# Fitting a minibinder to a SnoaL-like domain

How can a helical binder cover greasy side chains while also satisfying the polar groups among them? This site on a bacterial SnoaL-like domain-containing protein poses that problem, mixing leucine, valine and methionine with asparagine, histidine and glutamine.

Target: MTQEIVMDANAYDLSQKTAEIMRRYNDVFQRHDPSALAELVAEDCVIENTVPAPDGARHAGKEACVGLWTAIATQAGTRFDIEETFVAGDRATIRWRYFMTDGNSLRGVNLMRVADGRIVEAMGYVKG

Starting binder: SDDDDDEVIERLRALVRDARGRRSSRRIYMIAMELKAMLAQSKNKSPEVEAIADPFDDFLDTGDYDSFKDLIYLLLGFVDDEDDDE

Structure prediction before any mutation:
Amino acid sequence: MTQEIVMDANAYDLSQKTAEIMRRYNDVFQRHDPSALAELVAEDCVIENTVPAPDGARHAGKEACVGLWTAIATQAGTRFDIEETFVAGDRATIRWRYFMTDGNSLRGVNLMRVADGRIVEAMGYVKG
Amino acid sequence: SDDDDDEVIERLRALVRDARGRRSSRRIYMIAMELKAMLAQSKNKSPEVEAIADPFDDFLDTGDYDSFKDLIYLLLGFVDDEDDDE
């Protein structure tokens, strides 16, 4: 009982920490304010983005990852709707709809991983 | 600096090839955003690379897909000419 309780509490605490990181991450795009990215992104972070085919562009390291996400977050006339953020331990999935400046949209999912309180991995997929 | 230009051109080719194969303005918008991020992070841009940044910003700001096809065609000419493989 005690060991099972400790394992459950540790998993719950890790998931709560991950969820807070994801909330702050999502706010970057919903508020068009990239200022939190420097704190949220790990030095060894890697993004595999949604384009180009077939594998998506790889952005390695904090500078590249913050650069990409800043460009996306600050593009005028765009909007993200977050459909769901699901968290389990140090991983999350974020389902989103992205509205472009012409009013068209597309849906995607990011597969996220955190370590030591920071984002270390983000893999992006969009419906084709 | 020459190595930086080669990497930028190769990534540009990949993005243009992906855009060329698509009929969806939505996917092309995502490709243009990748290019914008790449250009913003490049420290040693040649004048040729710098010249394409403004047209991509204009597309991202307006979303005018009809004029974007002409931009893709010009960029294919730019990328192909840089290769000298024609």

All structures and shifts in binding here come from computation, not experiment. Each mutant is compared with the parent, the best design so far, which stays in place unless outscored. Residues belong to the binder unless marked as the target's.

## Helix 2 and its neighbours

What does L15→I/A37→Y do? L15, in helix 1, rests on target P52, and A37, in helix 2, on target L68. The mutant scores far below the parent and has no reliable docked position. Tyrosine may be too large for alanine's place against the target helix.

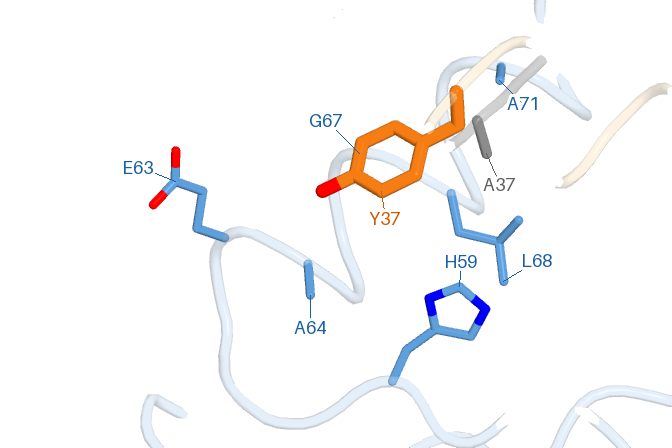
A37→Y beside target G67, L68 and A71, with the old side chain gray, the new one orange and the target blue. Each close-up shows one of several predicted models, with close polar atoms joined by dashes; the text goes by what most predictions agree on, which may be fewer bonds.

How does L60→D/G63→V fare at the end of helix 3? The L60 backbone hydrogen-bonds to target Q75 and T101, and the G63 backbone to target T101. Predicted binding is much weaker, with no trustworthy pose. Replacing a leucine and a flexible glycine may distort the backbone that makes these bonds.

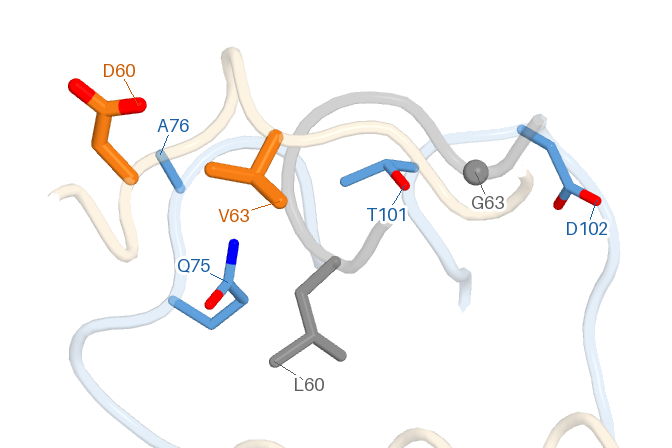
L60→D/G63→V near target Q75 and T101, with the mutant laid onto the parent's pose.

What follows from R26→K/Y29→L/I31→K in helix 2? R26 lies across target M100 and N104 through L106, Y29 against target T78, Y98 and M100, and I31 against target V51. The trio is predicted to be very harmful, leaving the docking uncertain. Losing an aromatic ring and putting charge beside a valine are both plausible causes.

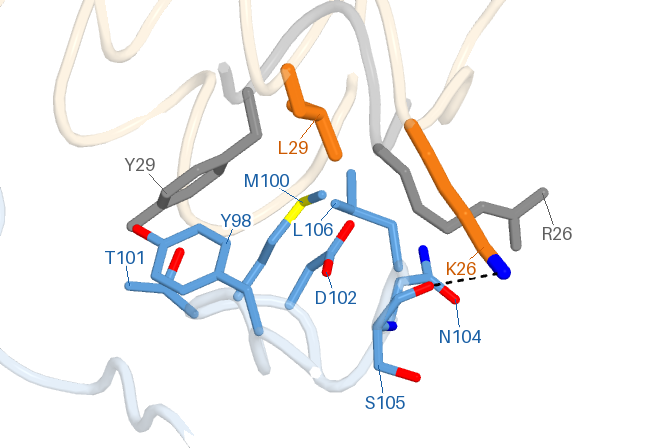
R26→K/Y29→L beside target Y98, M100 and L106.

And D18→A/M30→L/I72→L? D18 touches target P52 and A53, bonding to the latter's backbone. M30 meets target T50, V51, L106 and V126, while the binder's I72 has no steady contact. This mutant scores above the parent and replaces it. L30 sits against target V51, Y98 and L106, and Y29 gains a hydrogen bond to target T101. Leucine may suit this greasy patch, though the credit cannot be separated. A18 and L15 lose contact, suggesting that helix 1's contacts are dispensable.

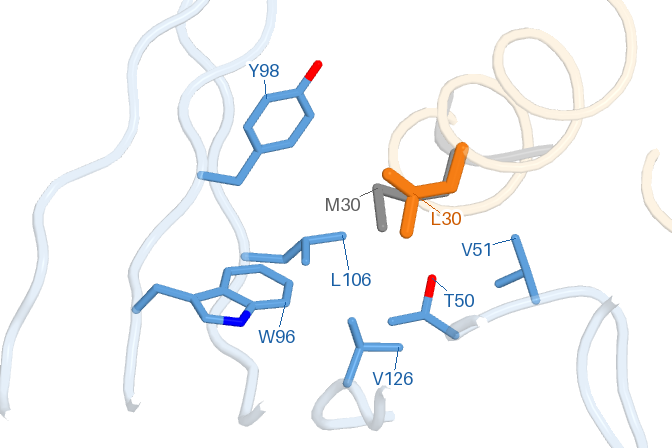
M30→L among target V51, Y98, L106 and V126.

What happens with Y29→T/A37→F/L60→I? Y29 touches target T78, Y98, M100 and T101, A37 meets target L68, and the L60 backbone bonds to target Q75 and T101. The mutant is predicted to bind far more weakly, and no dependable pose emerges. Lost packing at 29 or crowding at 37 could be responsible.

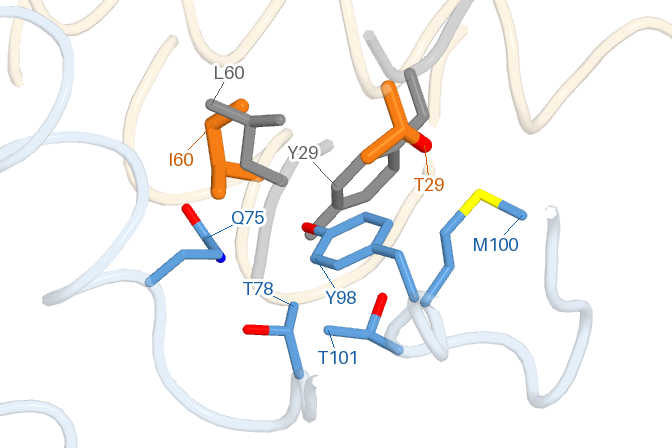
Y29→T/L60→I near target Q75, Y98 and T101.

## Around the target's loops and strands

Does R11→K/A14→G/R27→K matter? R11 and A14 only graze the target around P52, and R27 brushes target T50, V51 and V126 through G128. The set is predicted to be harmless, scoring about level, and the parent stays. K27 settles against target V126, while K11 and G14 make no lasting contact. These marginal contacts probably contribute little.

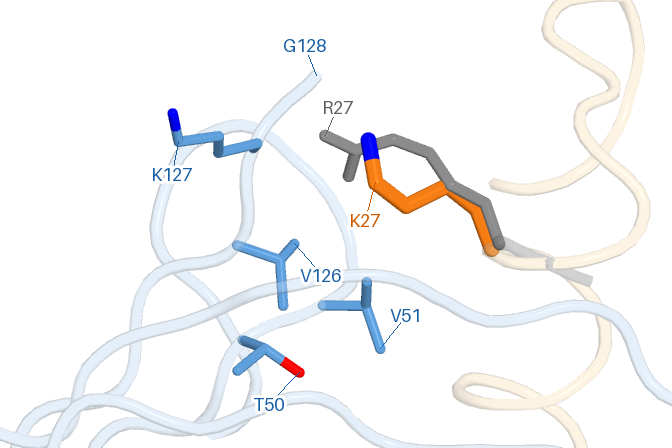
R27→K near target V126, K127 and G128.

Where does L15→F/R26→P/I31→Y lead? L15 is now off the target, R26 touches target M100, N104 and L106, and I31 touches target V51 and P52. Predicted binding tightens, and this mutant becomes the parent. P26 meets target M100 and L106, Y31 lies on target P52, and the T62 backbone gains a bond to target T101. Proline may steady the start of helix 2, and aromatic rings often pack well on prolines, but neither change is tested alone.

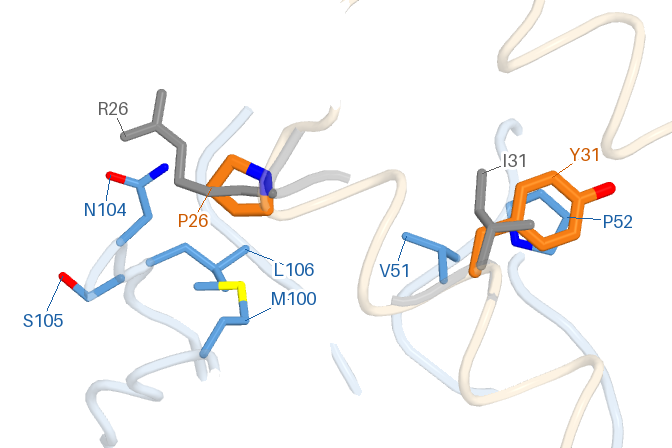
R26→P/I31→Y beside target P52, M100 and L106.

What comes of P26→T/E34→T/F59→Y? P26 rests on target M100 and L106, E34 hydrogen-bonds to target N49 and H59, and F59 skims target T101. The mutant scores below the parent. T26 adds backbone partners in target N104 and S105, but T34 keeps only the bond to target N49. Losing the histidine bond may outweigh those gains.

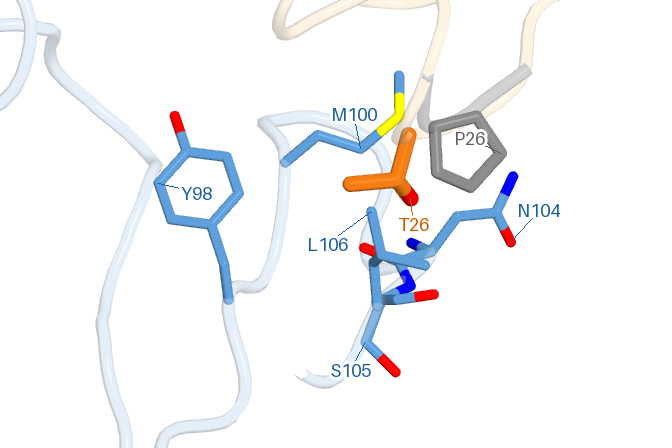
P26→T beside target M100, N104, S105 and L106.

## Along the target's helices and the pair N49 and H59

How does A37→Q/Q41→W/D61→T compare? A37 meets target L68, Q41 lightly touches the same helix, and D61 hydrogen-bonds to target Q75. These changes are predicted to be harmful. Q37 and T61 keep their partners and W41 lies on target E63 and A64, but Y29 leaves target T78 and M33 leaves target A71. The added bulk may shift helix 2.

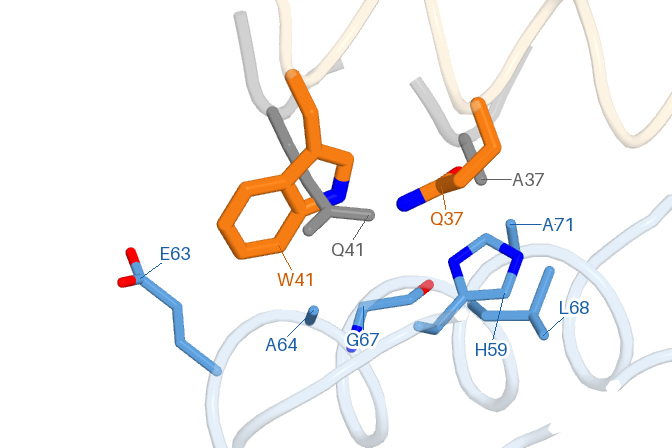
A37→Q/Q41→W along target E63, A64 and L68.

What about R27→Q/Y31→F/E34→H? R27 touches target V51, Y31 touches target P52, and E34 bonds to target N49 and H59. The score falls far below the parent's. Q27 bonds to the backbone of target K127 and F31 covers target V51 and P52, yet H34 bonds only to target H59. A carboxylate may be better at engaging both polar partners.

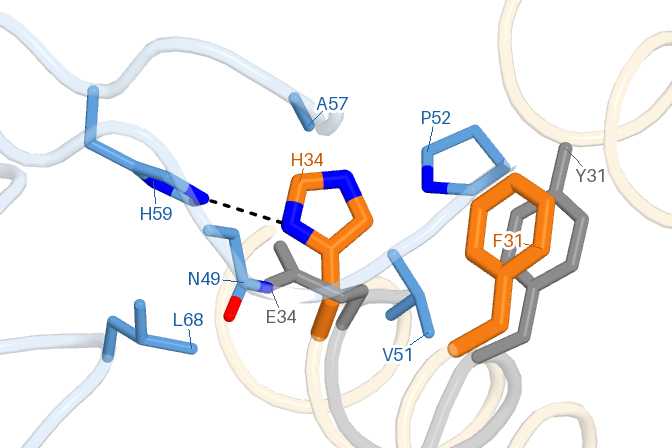
E34→H/Y31→F near target N49, P52 and H59.

What is the effect of P26→T/K36→S? P26 lies on target M100 and L106, and K36 hydrogen-bonds to target Q75. Much weaker binding is predicted. T26 keeps both contacts, but S36 makes none and R27 leaves target V51. Losing proline's rigidity or lysine's reach may matter, though the contacts hardly explain so large a drop.

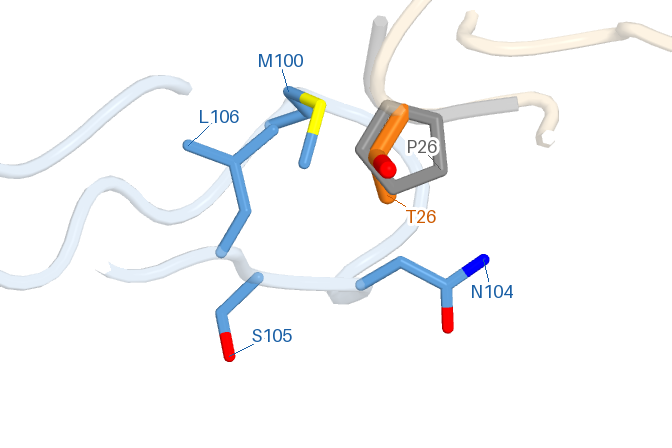
P26→T beside target M100 and L106.

How does Y31→R/E34→D/K43→I turn out? Y31 rests on target P52, E34 bonds to target N49 and H59, and loop residue K43 forms a salt bridge with target E63. The combination is predicted to be strongly harmful. D34 retains both bonds and R31 touches target V51 and P52, but the salt bridge goes, as do the bonds from K36 and T62. The lost charge pair, or arginine on a nonpolar patch, may be costly.

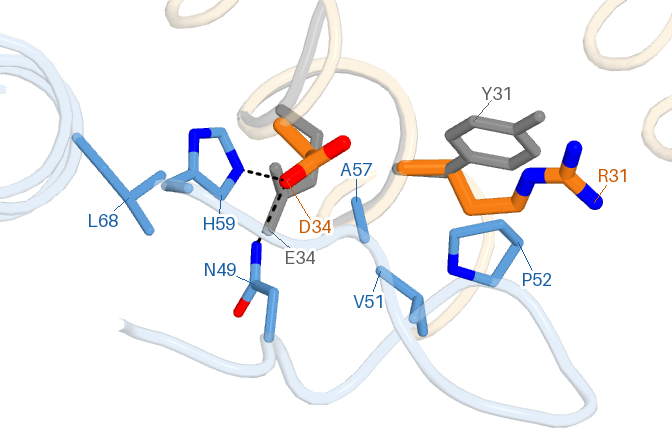
E34→D/Y31→R near target N49, V51, P52 and H59.

What does E34→D/L74→A give? E34 bonds to target N49 and H59 and touches target A57, while L74, in helix 4, has no steady target contact. The mutant is predicted to bind more tightly and becomes the parent. D34 keeps both bonds, P26 gains target N104 and S105, and Y31 gains target V51. The shorter acid may seat the helix more closely, although A74 could contribute. Aspartate alone therefore seems unlikely to explain the previous mutant's fall. The K36 bond disappears here too, so it appears inessential.

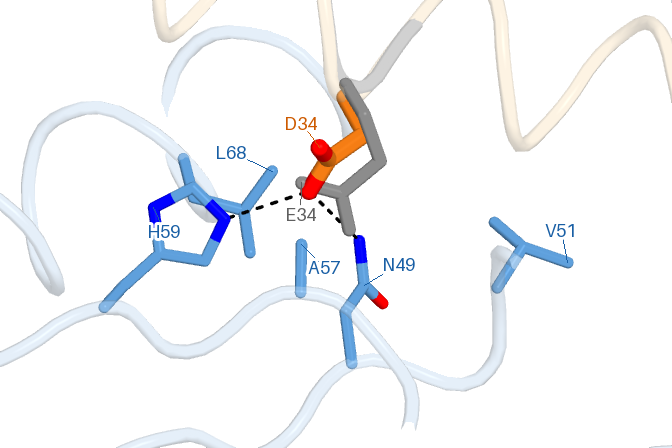
E34→D beside target N49 and H59.

## Between helices 2 and 3, around target Q75 and T101

What results from S24→D/M33→L/D61→P? S24 grazes target M100, M33 lies against target A71, I72 and Q75, and D61 bonds to target Q75. The mutant scores below the parent. Target Q75 loses its contact with residue 33 and its bonds to 60 and 61, while D24 approaches the like-charged target D102. Both effects probably hurt.

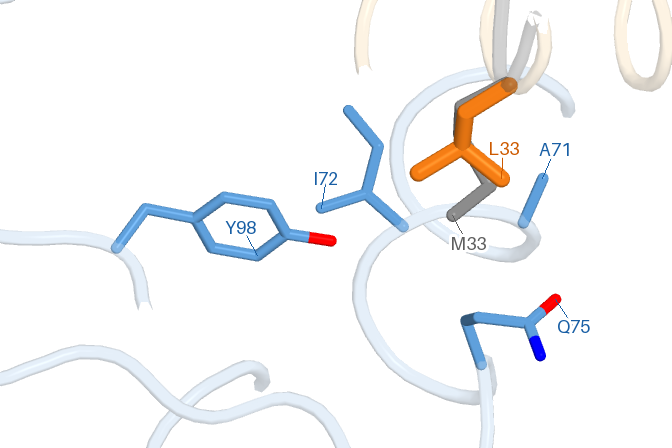
M33→L beside target A71, I72 and Q75.

And Y29→T/K36→R/T62→V? Y29 touches target T78, Y98 and M100, K36 just brushes target Q75, and the T62 backbone bonds to target T101. Predicted binding weakens. T29 reaches only target M100, R36 has no steady partner, and V62 loses the backbone bond. Threonine seems too small to replace the ring.

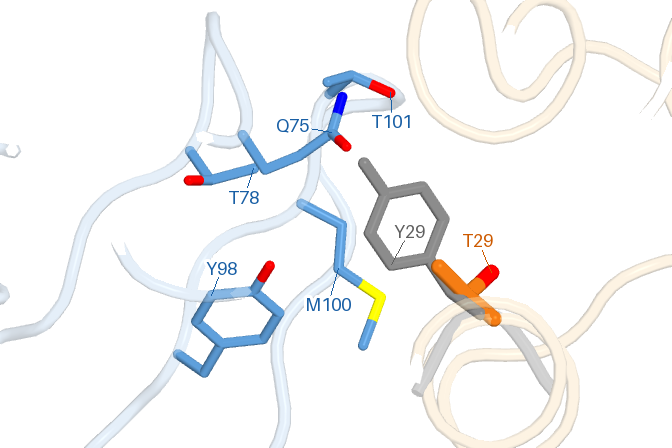
Y29→T near target T78, Y98 and M100.

How does D34→F/A37→I score? D34 bonds to target N49 and H59, and A37 meets target L68. It lands far below the parent, without a credible pose. Phenylalanine cannot supply those side-chain bonds, and isoleucine may crowd the target helix.

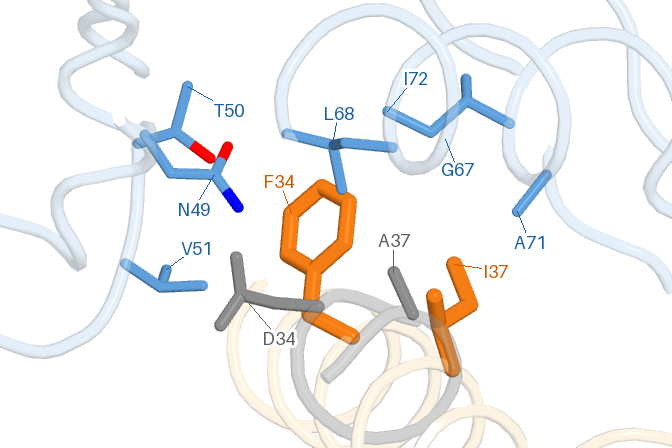
D34→F/A37→I near target N49, L68 and A71.

What does F59→S/G63→D bring? F59 skims target T101, to which the G63 backbone bonds. The pair is predicted to be very harmful. S59 has no steady contact, D63 only grazes target T101, and the bonds from L60 to target T101 and D61 to target Q75 vanish. Glycine's flexibility or phenylalanine's support within the binder may hold this segment in shape.

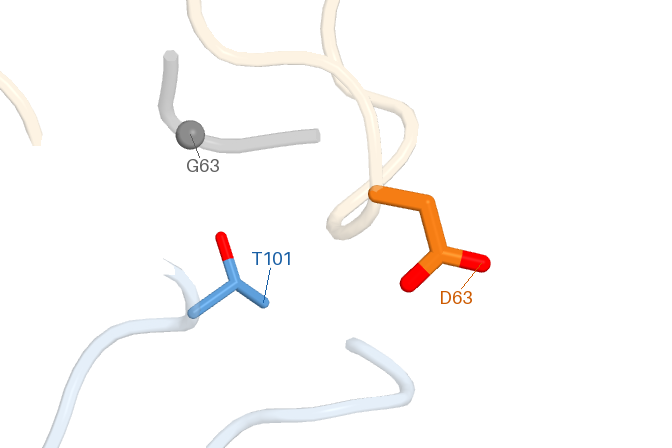
G63→D beside target T101, with the parent laid onto the mutant's pose.

## What this target wants

The best design carries L15→F/D18→A/R26→P/M30→L/I31→Y/E34→D/I72→L/L74→A and scores far above the start, with a confidently predicted interface.

Final binder: SDDDDDEVIERLRAFVRAARGRRSSPRIYLYAMDLKAMLAQSKNKSPEVEAIADPFDDFLDTGDYDSFKDLLYALLGFVDDEDDDE

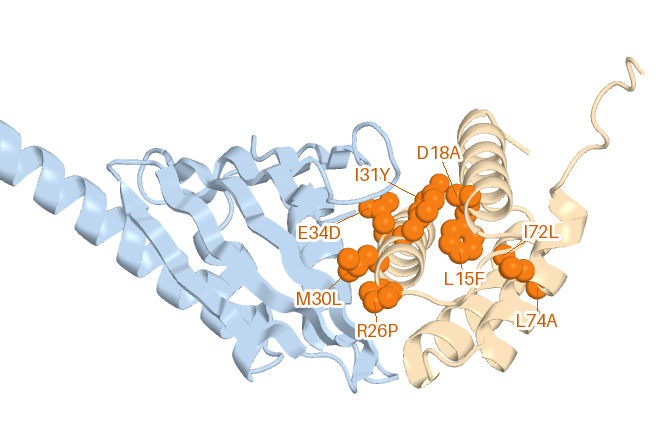
The final complex, with the target pale blue, the binder pale orange and side chains differing from the start as orange spheres.

Because the changes came in groups, individual preferences remain inferences. The predictions favor a largely nonpolar face on helix 2: proline at 26 and leucine at 30 against target L106, tyrosine at 29 on target T78, Y98 and M100, an aromatic ring at 31 on target V51 and P52, and methionine at 33 along target A71, I72 and Q75.

They also favor an acid at 34, aspartate in the best design, bonding to both target N49 and H59, and a small alanine at 37 against target L68. Residues 60 to 63 supply backbone bonds to target Q75 and T101, with D61 also engaging target Q75 and glycine kept at 63.

The predictions argue against bulk at 37, a smaller residue at 29, losing the acid at 34, negative charge near target D102, and changes that disturb the end of helix 3.